Substitutions in a minibinder directed at a Desulfitibacter sigma factor domain protein

The target was the RNA polymerase sigma factor 70 region 4 type 2 domain-containing protein from Desulfitibacter.

Target sequence: MKHISLPTKLYNLAYRLTGNTQLAERIALNAVENVANQGISVDNEELFQYAVKEIVDLTVNQYPYHIPGYSEEQDTSCQLQAILNTLPASERFTVVLRDICGFSSSQVAGFMNIKIEIIQQLLATGRCEVCRLVNDKKMTERFEKIASK

Starting minibinder sequence: MSEELKEKLKSMSEEELIEYMKEKKKKAKENGNKAKELLFELLEEIIEAHIDSGEILDISNFEISIEVL

In silico complex, binder last:
Amino acid sequence: MKHISLPTKLYNLAYRLTGNTQLAERIALNAVENVANQGISVDNEELFQYAVKEIVDLTVNQYPYHIPGYSEEQDTSCQLQAILNTLPASERFTVVLRDICGFSSSQVAGFMNIKIEIIQQLLATGRCEVCRLVNDKKMTERFEKIASK
Amino acid sequence: MSEELKEKLKSMSEEELIEYMKEKKKKAKENGNKAKELLFELLEEIIEAHIDSGEILDISNFEISIEVL
């Protein structure tokens, strides 16, 4: 697989957390802007870690305050993103960071500023709900197909 | 953000915005400011994505601080 640029990784994270293209652009840009304003000289690996942390912080603060209904109503052709959009924020963030981005549970705990034991609970609940929603959509689609015949 | 800078950025074509961001990225790289370099690289990629998709871009929606630009 080709190397994915750091800006693309940050945007993709913000998109998976919010399900909204415009909000993801805004969050990713504001996160990097905030890191730049701190004036800290860091290498690229530390820069990425700081930017991820800031994306999580901004998404948490903006999600309860601003356009939460817009993100929840995002129409997407991707079934996974539609399901992610329905999860409570903490479960969605945990599943995205751990299962999609591949961060360790310890890293996720640090990004979210939540104890690792709670991260494990959020992960279990979020994974279960994703599985339930996948199965529920499959049953609904089958029933509608049968009924239309 | 100063109103003069906002008006300047809004008057630019998408191609002019890309060149503006490339110039700012170059200056940030020369100054060793990796975080600013990343910011302008991200802006460049977002602008390019809007051009490729044909979606209308309004740079003011990003609310980027004047001190960074």

All structures and binding outcomes described here were computed, not measured.

1. The first candidate combined Leu42Arg and Ile64Leu. Leu42, in the binder's third helix, lay against target Pro7, Ala28 and Leu29, while the loop residue Ile64 grazed target Leu29 and Glu33. The complex was predicted to be far looser than with the starting design, which remained the working design. No reliable binding pose emerged. A charged arginine probably suited this nonpolar patch poorly, although the two substitutions were not separated.

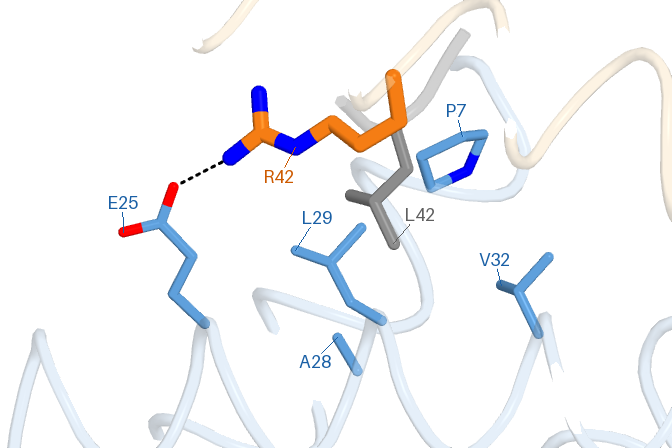
Leu42Arg, with the old side chain in gray, the new one in orange, and target residues including Pro7, Ala28 and Leu29 in blue. Each close-up shows one of several predicted models, with close polar atoms joined by dashes; the discussion ignores those that don't recur across predictions.

2. Lys34Asn, Ala35Trp and Ile46Lys all fell in the third helix. Lys34 had skirted target Val42, Asp43, Asn44 and Leu47, Ala35 had rested on target Val35 and Ala36, and Ile46 on target Glu25 and Leu29. Swapping them in was expected to leave a much weaker binder, which could not be placed with confidence. Crowding by tryptophan or a charge beside target Leu29 may have been responsible.

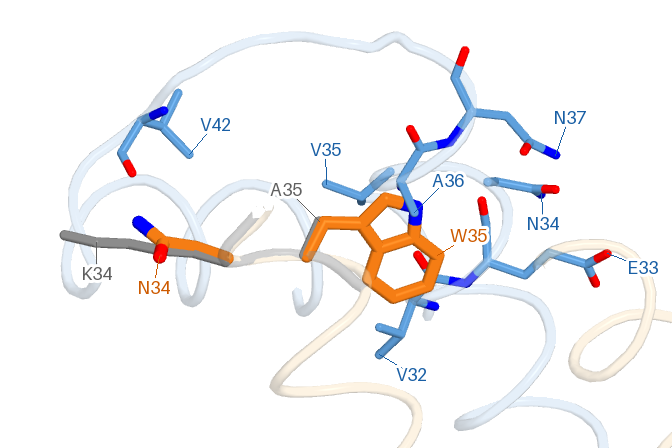
Ala35Trp and Lys34Asn laid onto the earlier design's pose, with target Val35, Ala36 and Val42.

3. Ala35Tyr and Leu39Asn replaced helix residues that touched target Val35 and Ala36, and target Val32, respectively. The calculations suggested far poorer binding and gave no dependable arrangement of the chains. Tyrosine may have been too large for the alanine's space, and asparagine would offer a polar amide to a hydrophobic valine.

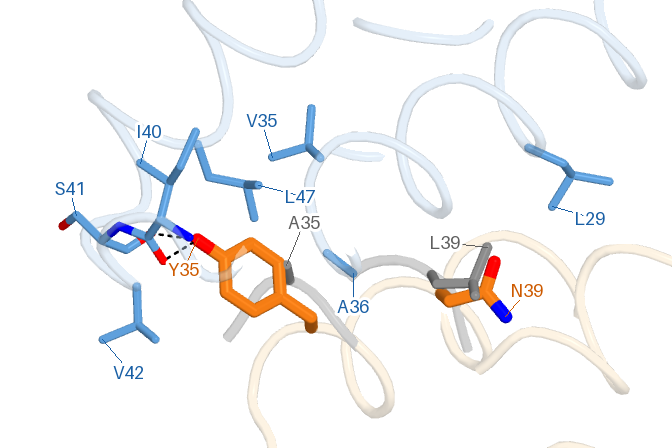
Ala35Tyr and Leu39Asn, with target Leu29, Val35 and Ala36.

4. This candidate carried Leu38Val, Leu39Trp and Glu45Trp in the same helix. Leu38 had nestled among target Leu6, Pro7, Leu10, Val32 and Leu47, and Leu39 against target Val32. Glu45 had hydrogen-bonded to target Ser5 and Thr8 while leaning on Pro7. The predicted interaction suffered greatly. With the pose unresolved, an underfilled pocket, excess tryptophan bulk and lost hydrogen bonds all remained possible causes.

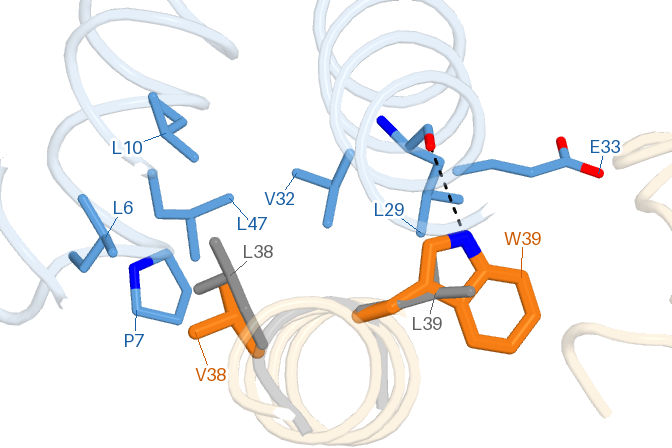
Leu38Val and Leu39Trp, with target Leu6, Pro7, Leu10, Val32 and Leu47.

5. His50Phe was paired with Phe62Leu. His50, in the third helix, had lain against target Glu25 and hydrogen-bonded to it, and the loop residue Phe62 had covered target Leu29. The modelled complex was far looser than with the working design, and its geometry was uncertain. Phenylalanine cannot reproduce histidine's side-chain hydrogen bond, and leucine offers less surface than an aromatic ring, so both could have contributed.

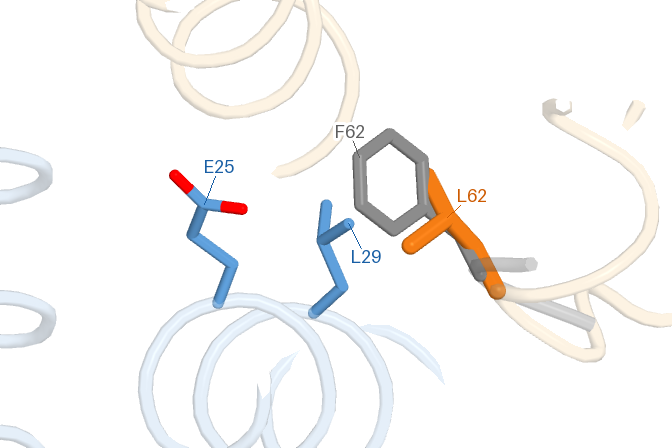
Phe62Leu, with target Glu25 and Leu29.

6. Ser53Ala, Asn61Asp and Ser65Asn came next. Ser53, in the third helix, had no lasting contact with the target. In the loop, Asn61 brushed target Arg26, and Ser65 formed a backbone hydrogen bond with target Glu33. These substitutions were predicted to give a stronger binder, and all three entered the working design. Their own contacts were essentially unchanged, but binder Ile64 settled against target Glu33. Aspartate may have been attracted to target Arg26, and alanine may have steadied the helix, though neither effect was isolated.

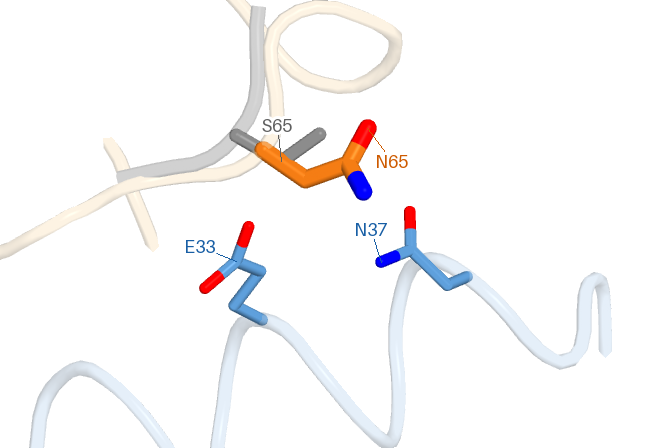
Ser65Asn, with target Glu33 and Asn37.

7. His50Asn, Glu63Asp and Ile64Lys altered the histidine bonded to target Glu25 and two loop residues near target Glu33, which Glu63 touched lightly and Ile64 more fully. Computation pointed to much poorer binding, without a trustworthy pose. The shorter asparagine may have failed to reach target Glu25, or lysine may have disrupted the loop's nonpolar packing.

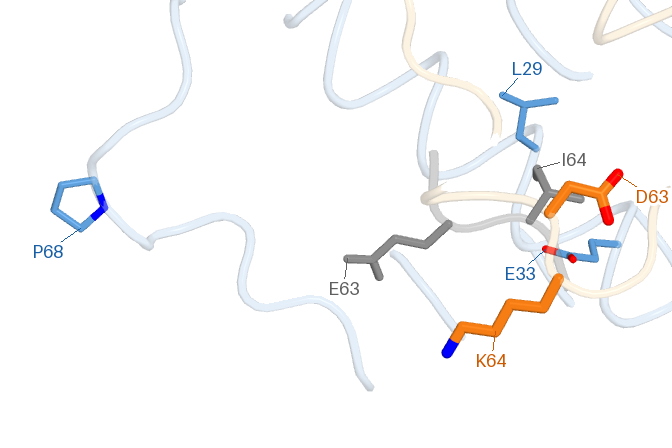
Ile64Lys and Glu63Asp, with target Leu29, Glu33 and Pro68.

8. Asp61Glu and Asn65Arg lengthened two loop side chains. Asp61 had grazed target Arg26, and Asn65 had shared a backbone hydrogen bond with target Glu33. The interaction was predicted to suffer. Glu61 nevertheless gained a backbone hydrogen bond with target Arg26, and Arg65 kept the bond to target Glu33 while adding a salt bridge. Binder His50, however, lost its packing against target Glu25. Exposed ion pairs often contribute little, and this one perhaps could not offset that loss.

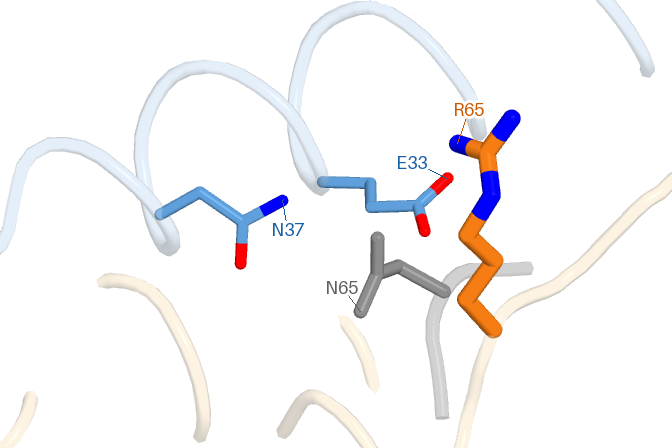
Asn65Arg, with target Glu33 and Asn37.

9. Lys34Asp and Leu38Arg changed the helix residue bordering target Val42, Asp43, Asn44 and Leu47 and the leucine seated in the pocket around target Leu6 and Leu10. The complex was computed to be much looser than with the working design, and no convincing pose was found. The cost of burying arginine's charge among hydrophobic side chains was a plausible cause, possibly compounded by repulsion from target Asp43.

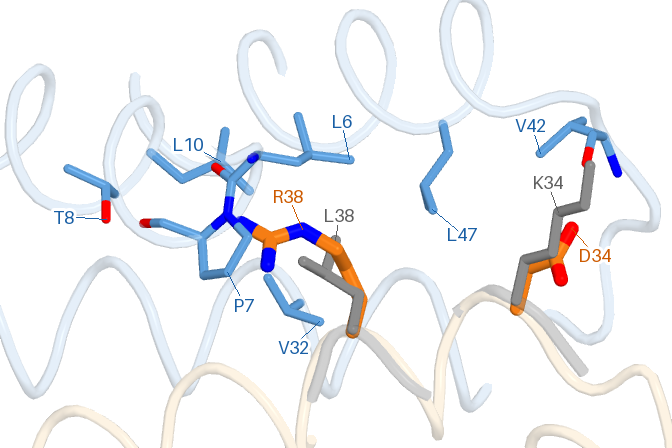
Leu38Arg and Lys34Asp laid onto the earlier design's pose, with target Leu6, Leu10, Val42 and Leu47.

10. Lys34Ser, Leu38Phe and Asn65His replaced the same peripheral lysine and pocket leucine, along with the loop partner of target Glu33. The exchange was expected to leave a far weaker binder. Phe38 stayed in the pocket but traded target Val32 for Asn44, Ser34 remained marginal, and His65 kept the backbone bond while resting on target Glu33. Binder Ala35 lost contact with target Val35, and binder Glu45 with target Pro7, suggesting that the larger ring displaced the helix.

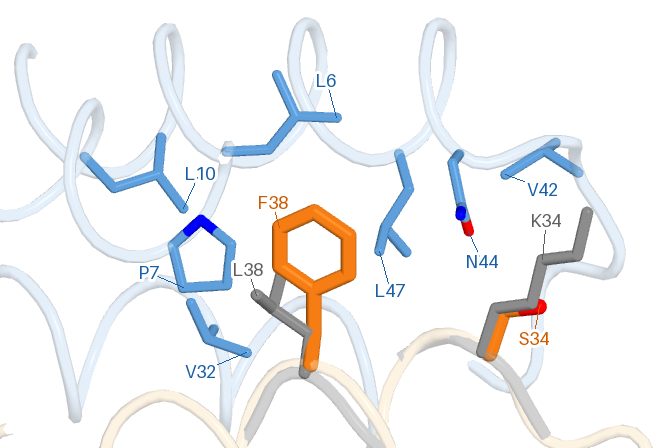
Leu38Phe and Lys34Ser, with target Leu10, Val32, Asn44 and Leu47.

11. Ala35Arg and Val68Ala affected the helix's contact with target Val35 and Ala36 and a loop contact with target Glu33 seen in the starting design. The prediction indicated far poorer binding and left the binder's position unsettled. As with tryptophan and tyrosine, a large residue at position 35 may have prevented close approach, although trimming Val68 could also have mattered.

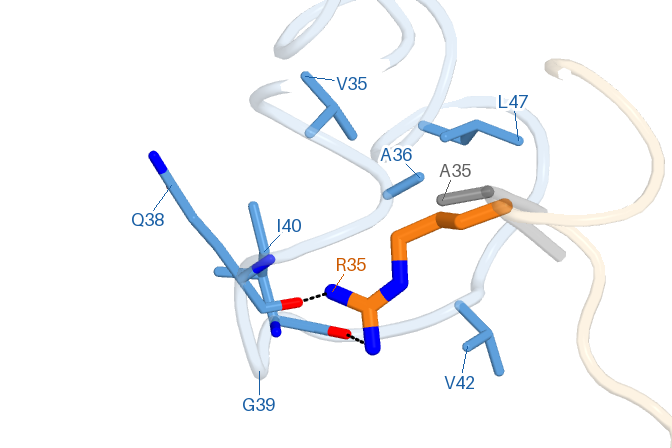
Ala35Arg, with target Val35, Ala36, Ile40 and Val42.

12. Lys34Asp and Phe62Leu were now tried together, at the rim near target Asp43 and over target Leu29, respectively. The modelled interaction suffered. Asp34 remained peripheral and Leu62 still reached target Leu29, but binder Ile64 no longer lay against target Glu33, hinting at a shifted loop. The decline was milder than in candidates 5 and 9, which suggested that His50Phe and Leu38Arg had added to those losses.

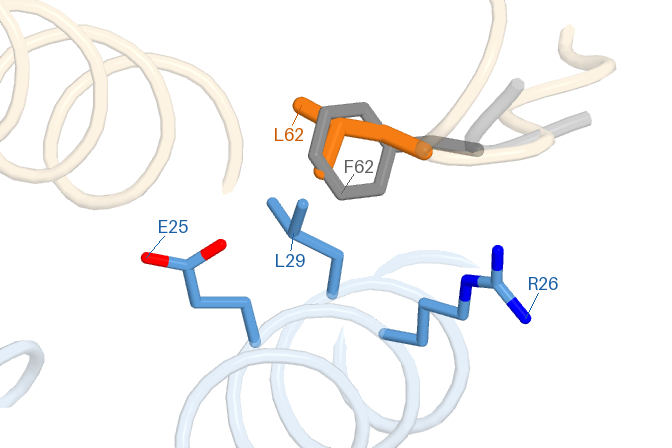
Phe62Leu, with target Glu25, Arg26 and Leu29.

13. Glu45Phe and Asn65Tyr put aromatic rings in place of the helix glutamate that engaged target Ser5, Pro7 and Thr8 and the loop asparagine bonded to target Glu33. A weaker binder was predicted. Phe45 met target Tyr11 instead of the former partners. Tyr65 lost the backbone bond but lay across target Leu29, Asn30 and Glu33, hydrogen-bonding to Asn30. Binder His50 and Ile64 lost their packing against target Glu25 and Glu33, respectively, so the new contacts apparently came at the expense of existing ones.

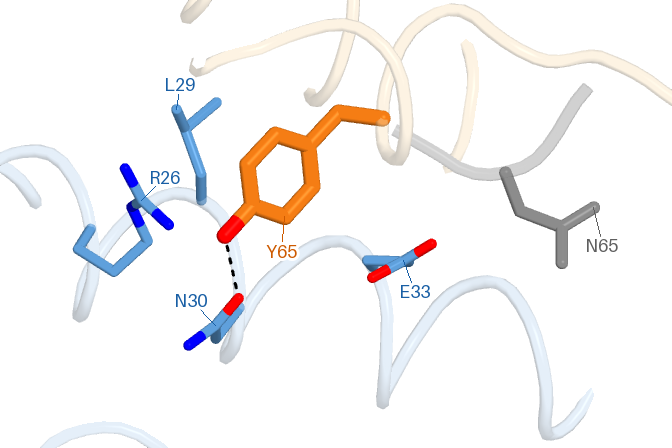
Asn65Tyr, with the old binder laid onto the new pose beside target Leu29, Asn30 and Glu33.

14. Ala35Pro, Leu38Arg and Asn65Phe changed the residues facing target Val35 and Ala36, the hydrophobic pocket, and target Glu33, in that order. The calculations suggested much poorer binding and yielded no credible pose. Proline tends to disrupt helices, and arginine again brought charge to a nonpolar site, either of which might have sufficed.

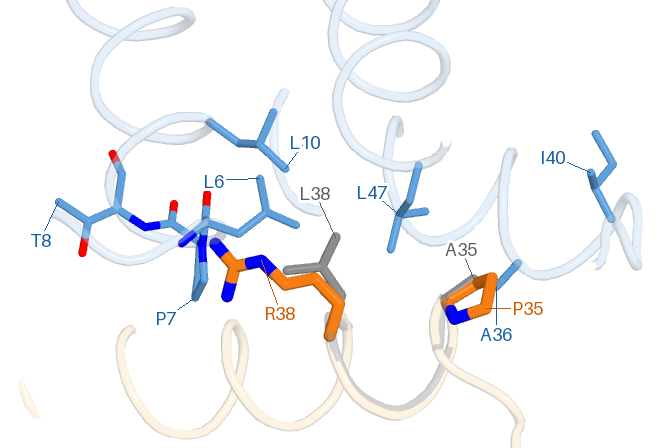
Leu38Arg and Ala35Pro laid onto the earlier design's pose, with target Leu6, Leu10, Ala36 and Leu47.

15. Glu45Ile and Glu63Gly removed two acidic side chains. In the helix, Glu45 had bonded to target Ser5 and Thr8 and touched Pro7, while in the loop Glu63 had only skimmed target Glu33. The predicted interaction benefited, and both substitutions joined the working design. Ile45 kept the contact with target Pro7 without the hydrogen bonds. Gly63 made only slight contacts, but binder Ile64 gained packing against target Asn30. Isoleucine may have suited the proline ring, while glycine may have freed the loop and relieved repulsion from target Glu33. Their contributions could not be separated.

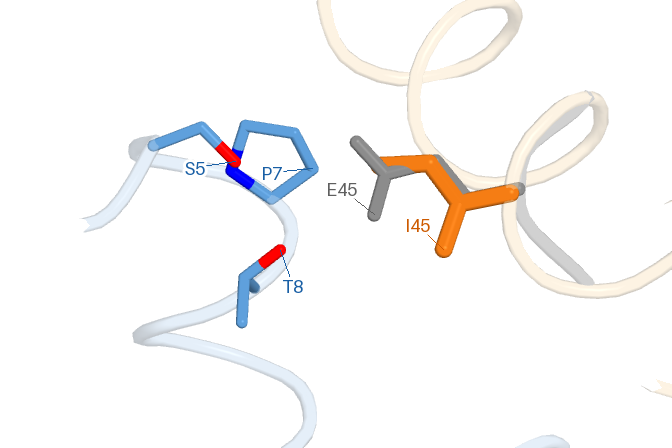
Glu45Ile, with target Ser5, Pro7 and Thr8.

16. Ala35Phe and Asp61Leu replaced the alanine against target Val35 and Ala36 and the loop aspartate, which by now had a backbone hydrogen bond with target Arg26. The complex was predicted to be far looser than with the working design. Phe35 additionally reached target Val42, Leu47 and Tyr50, binder Lys34 bonded to target Asn44, and binder Leu39 met target Leu29. However, the backbone bonds from binder positions 61 and 62 to target Arg26 and Asn30 disappeared. Added bulk on the helix or loss of the aspartate may have unseated the loop.

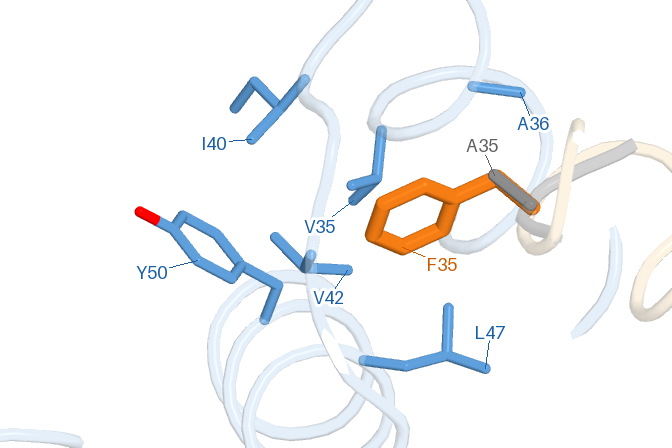
Ala35Phe, with target Val35, Ala36, Val42, Leu47 and Tyr50.

17. Leu38Ile, Ile45Phe and Phe62Asp were combined. Leu38 had filled the pocket, Ile45 had rested on target Pro7, and Phe62 had covered target Leu29 while forming a backbone bond with Asn30. Swapping them in was expected to weaken binding greatly. Ile38 no longer reached target Leu10 or Leu47, Phe45 turned to target Tyr11, and Asp62 made only a backbone bond with target Arg26. Binder Ile64 and Asn65 lost their hold around target Asn30 and Glu33. New contacts from binder Lys34 to target Leu47 and binder Val68 to target Glu33 apparently did not compensate.

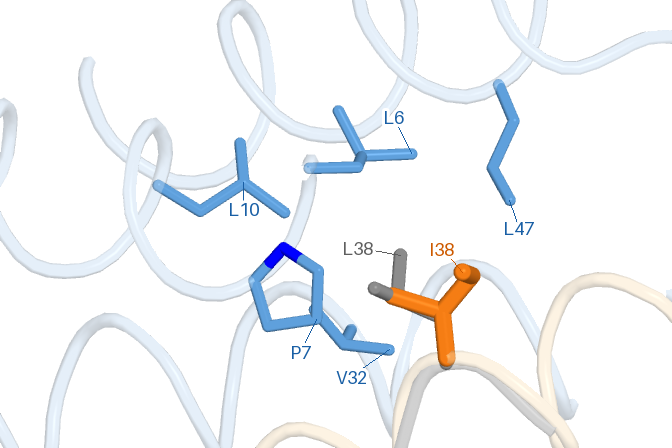
Leu38Ile, with target Leu6, Pro7, Leu10, Val32 and Leu47.

18. Lys34Ala, Leu38Tyr and Glu41Ile altered the peripheral lysine, the pocket leucine and a helix glutamate lying on target Pro7. The computed interaction suffered severely. Ala34 stayed marginal and Ile41 retained target Pro7, while Tyr38 hydrogen-bonded to the backbone of target Asn44 but lost Val32. Binder Ala35 exchanged target Val35 for Leu47, binder Leu42 gained target Val32, and binder Ile45 left target Pro7. The resemblance to candidate 10 suggested that an aromatic ring at position 38 shifted the helix.

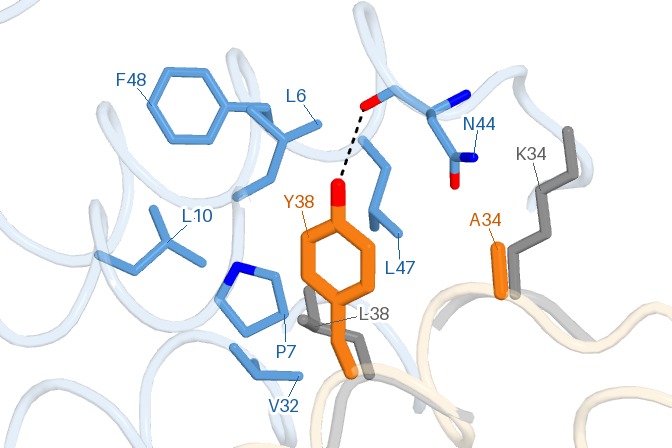
Leu38Tyr and Lys34Ala, with target Leu10, Val32, Asn44 and Leu47.

The best design overall was candidate 15, which carried Glu45Ile, Ser53Ala, Asn61Asp, Glu63Gly and Ser65Asn. It was predicted to bind far better than the starting design, and its interface was modelled with confidence.

Final sequence: MSEELKEKLKSMSEEELIEYMKEKKKKAKENGNKAKELLFELLEIIIEAHIDAGEILDISDFGINIEVL

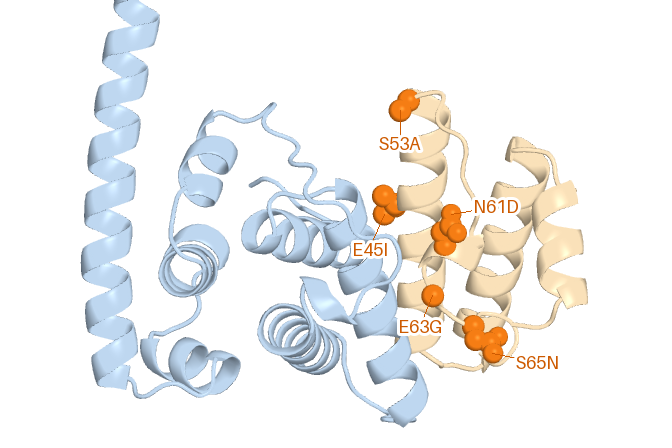
The whole final complex, with the target in pale blue, the binder in pale orange and the side chains that differ from the start as orange spheres.

Taken together, the predictions favored a binder helix with a closely fitting aliphatic face, although every substitution was judged in combination with others. Binder Leu38 occupied the pocket formed by target Leu6, Pro7, Leu10, Val32 and Leu47, and the small binder Ala35 fitted against target Val35 and Ala36. Binder Leu39, Leu42, Leu43 and Ile46 extended the hydrophobic face over the region around target Leu29 and Val32. Binder Glu41 and Ile45 lay against target Pro7, and binder His50 supplied a hydrogen bond to target Glu25.

In the binder's loop, the predictions favored Asp61 and Gly63 alongside the hydrophobic Phe62 and Ile64, both of which covered target Leu29. Backbone hydrogen bonds linked binder Asp61, Phe62 and Asn65 to target Arg26, Asn30 and Glu33, respectively. The changes to avoid, as modelled, were bulky residues or proline at binder position 35, charged, aromatic or beta-branched residues at 38, aromatic residues at 45, polar groups on the hydrophobic face, and replacement of His50 or Phe62. Larger side chains that gained contacts while displacing existing ones did not improve predicted binding.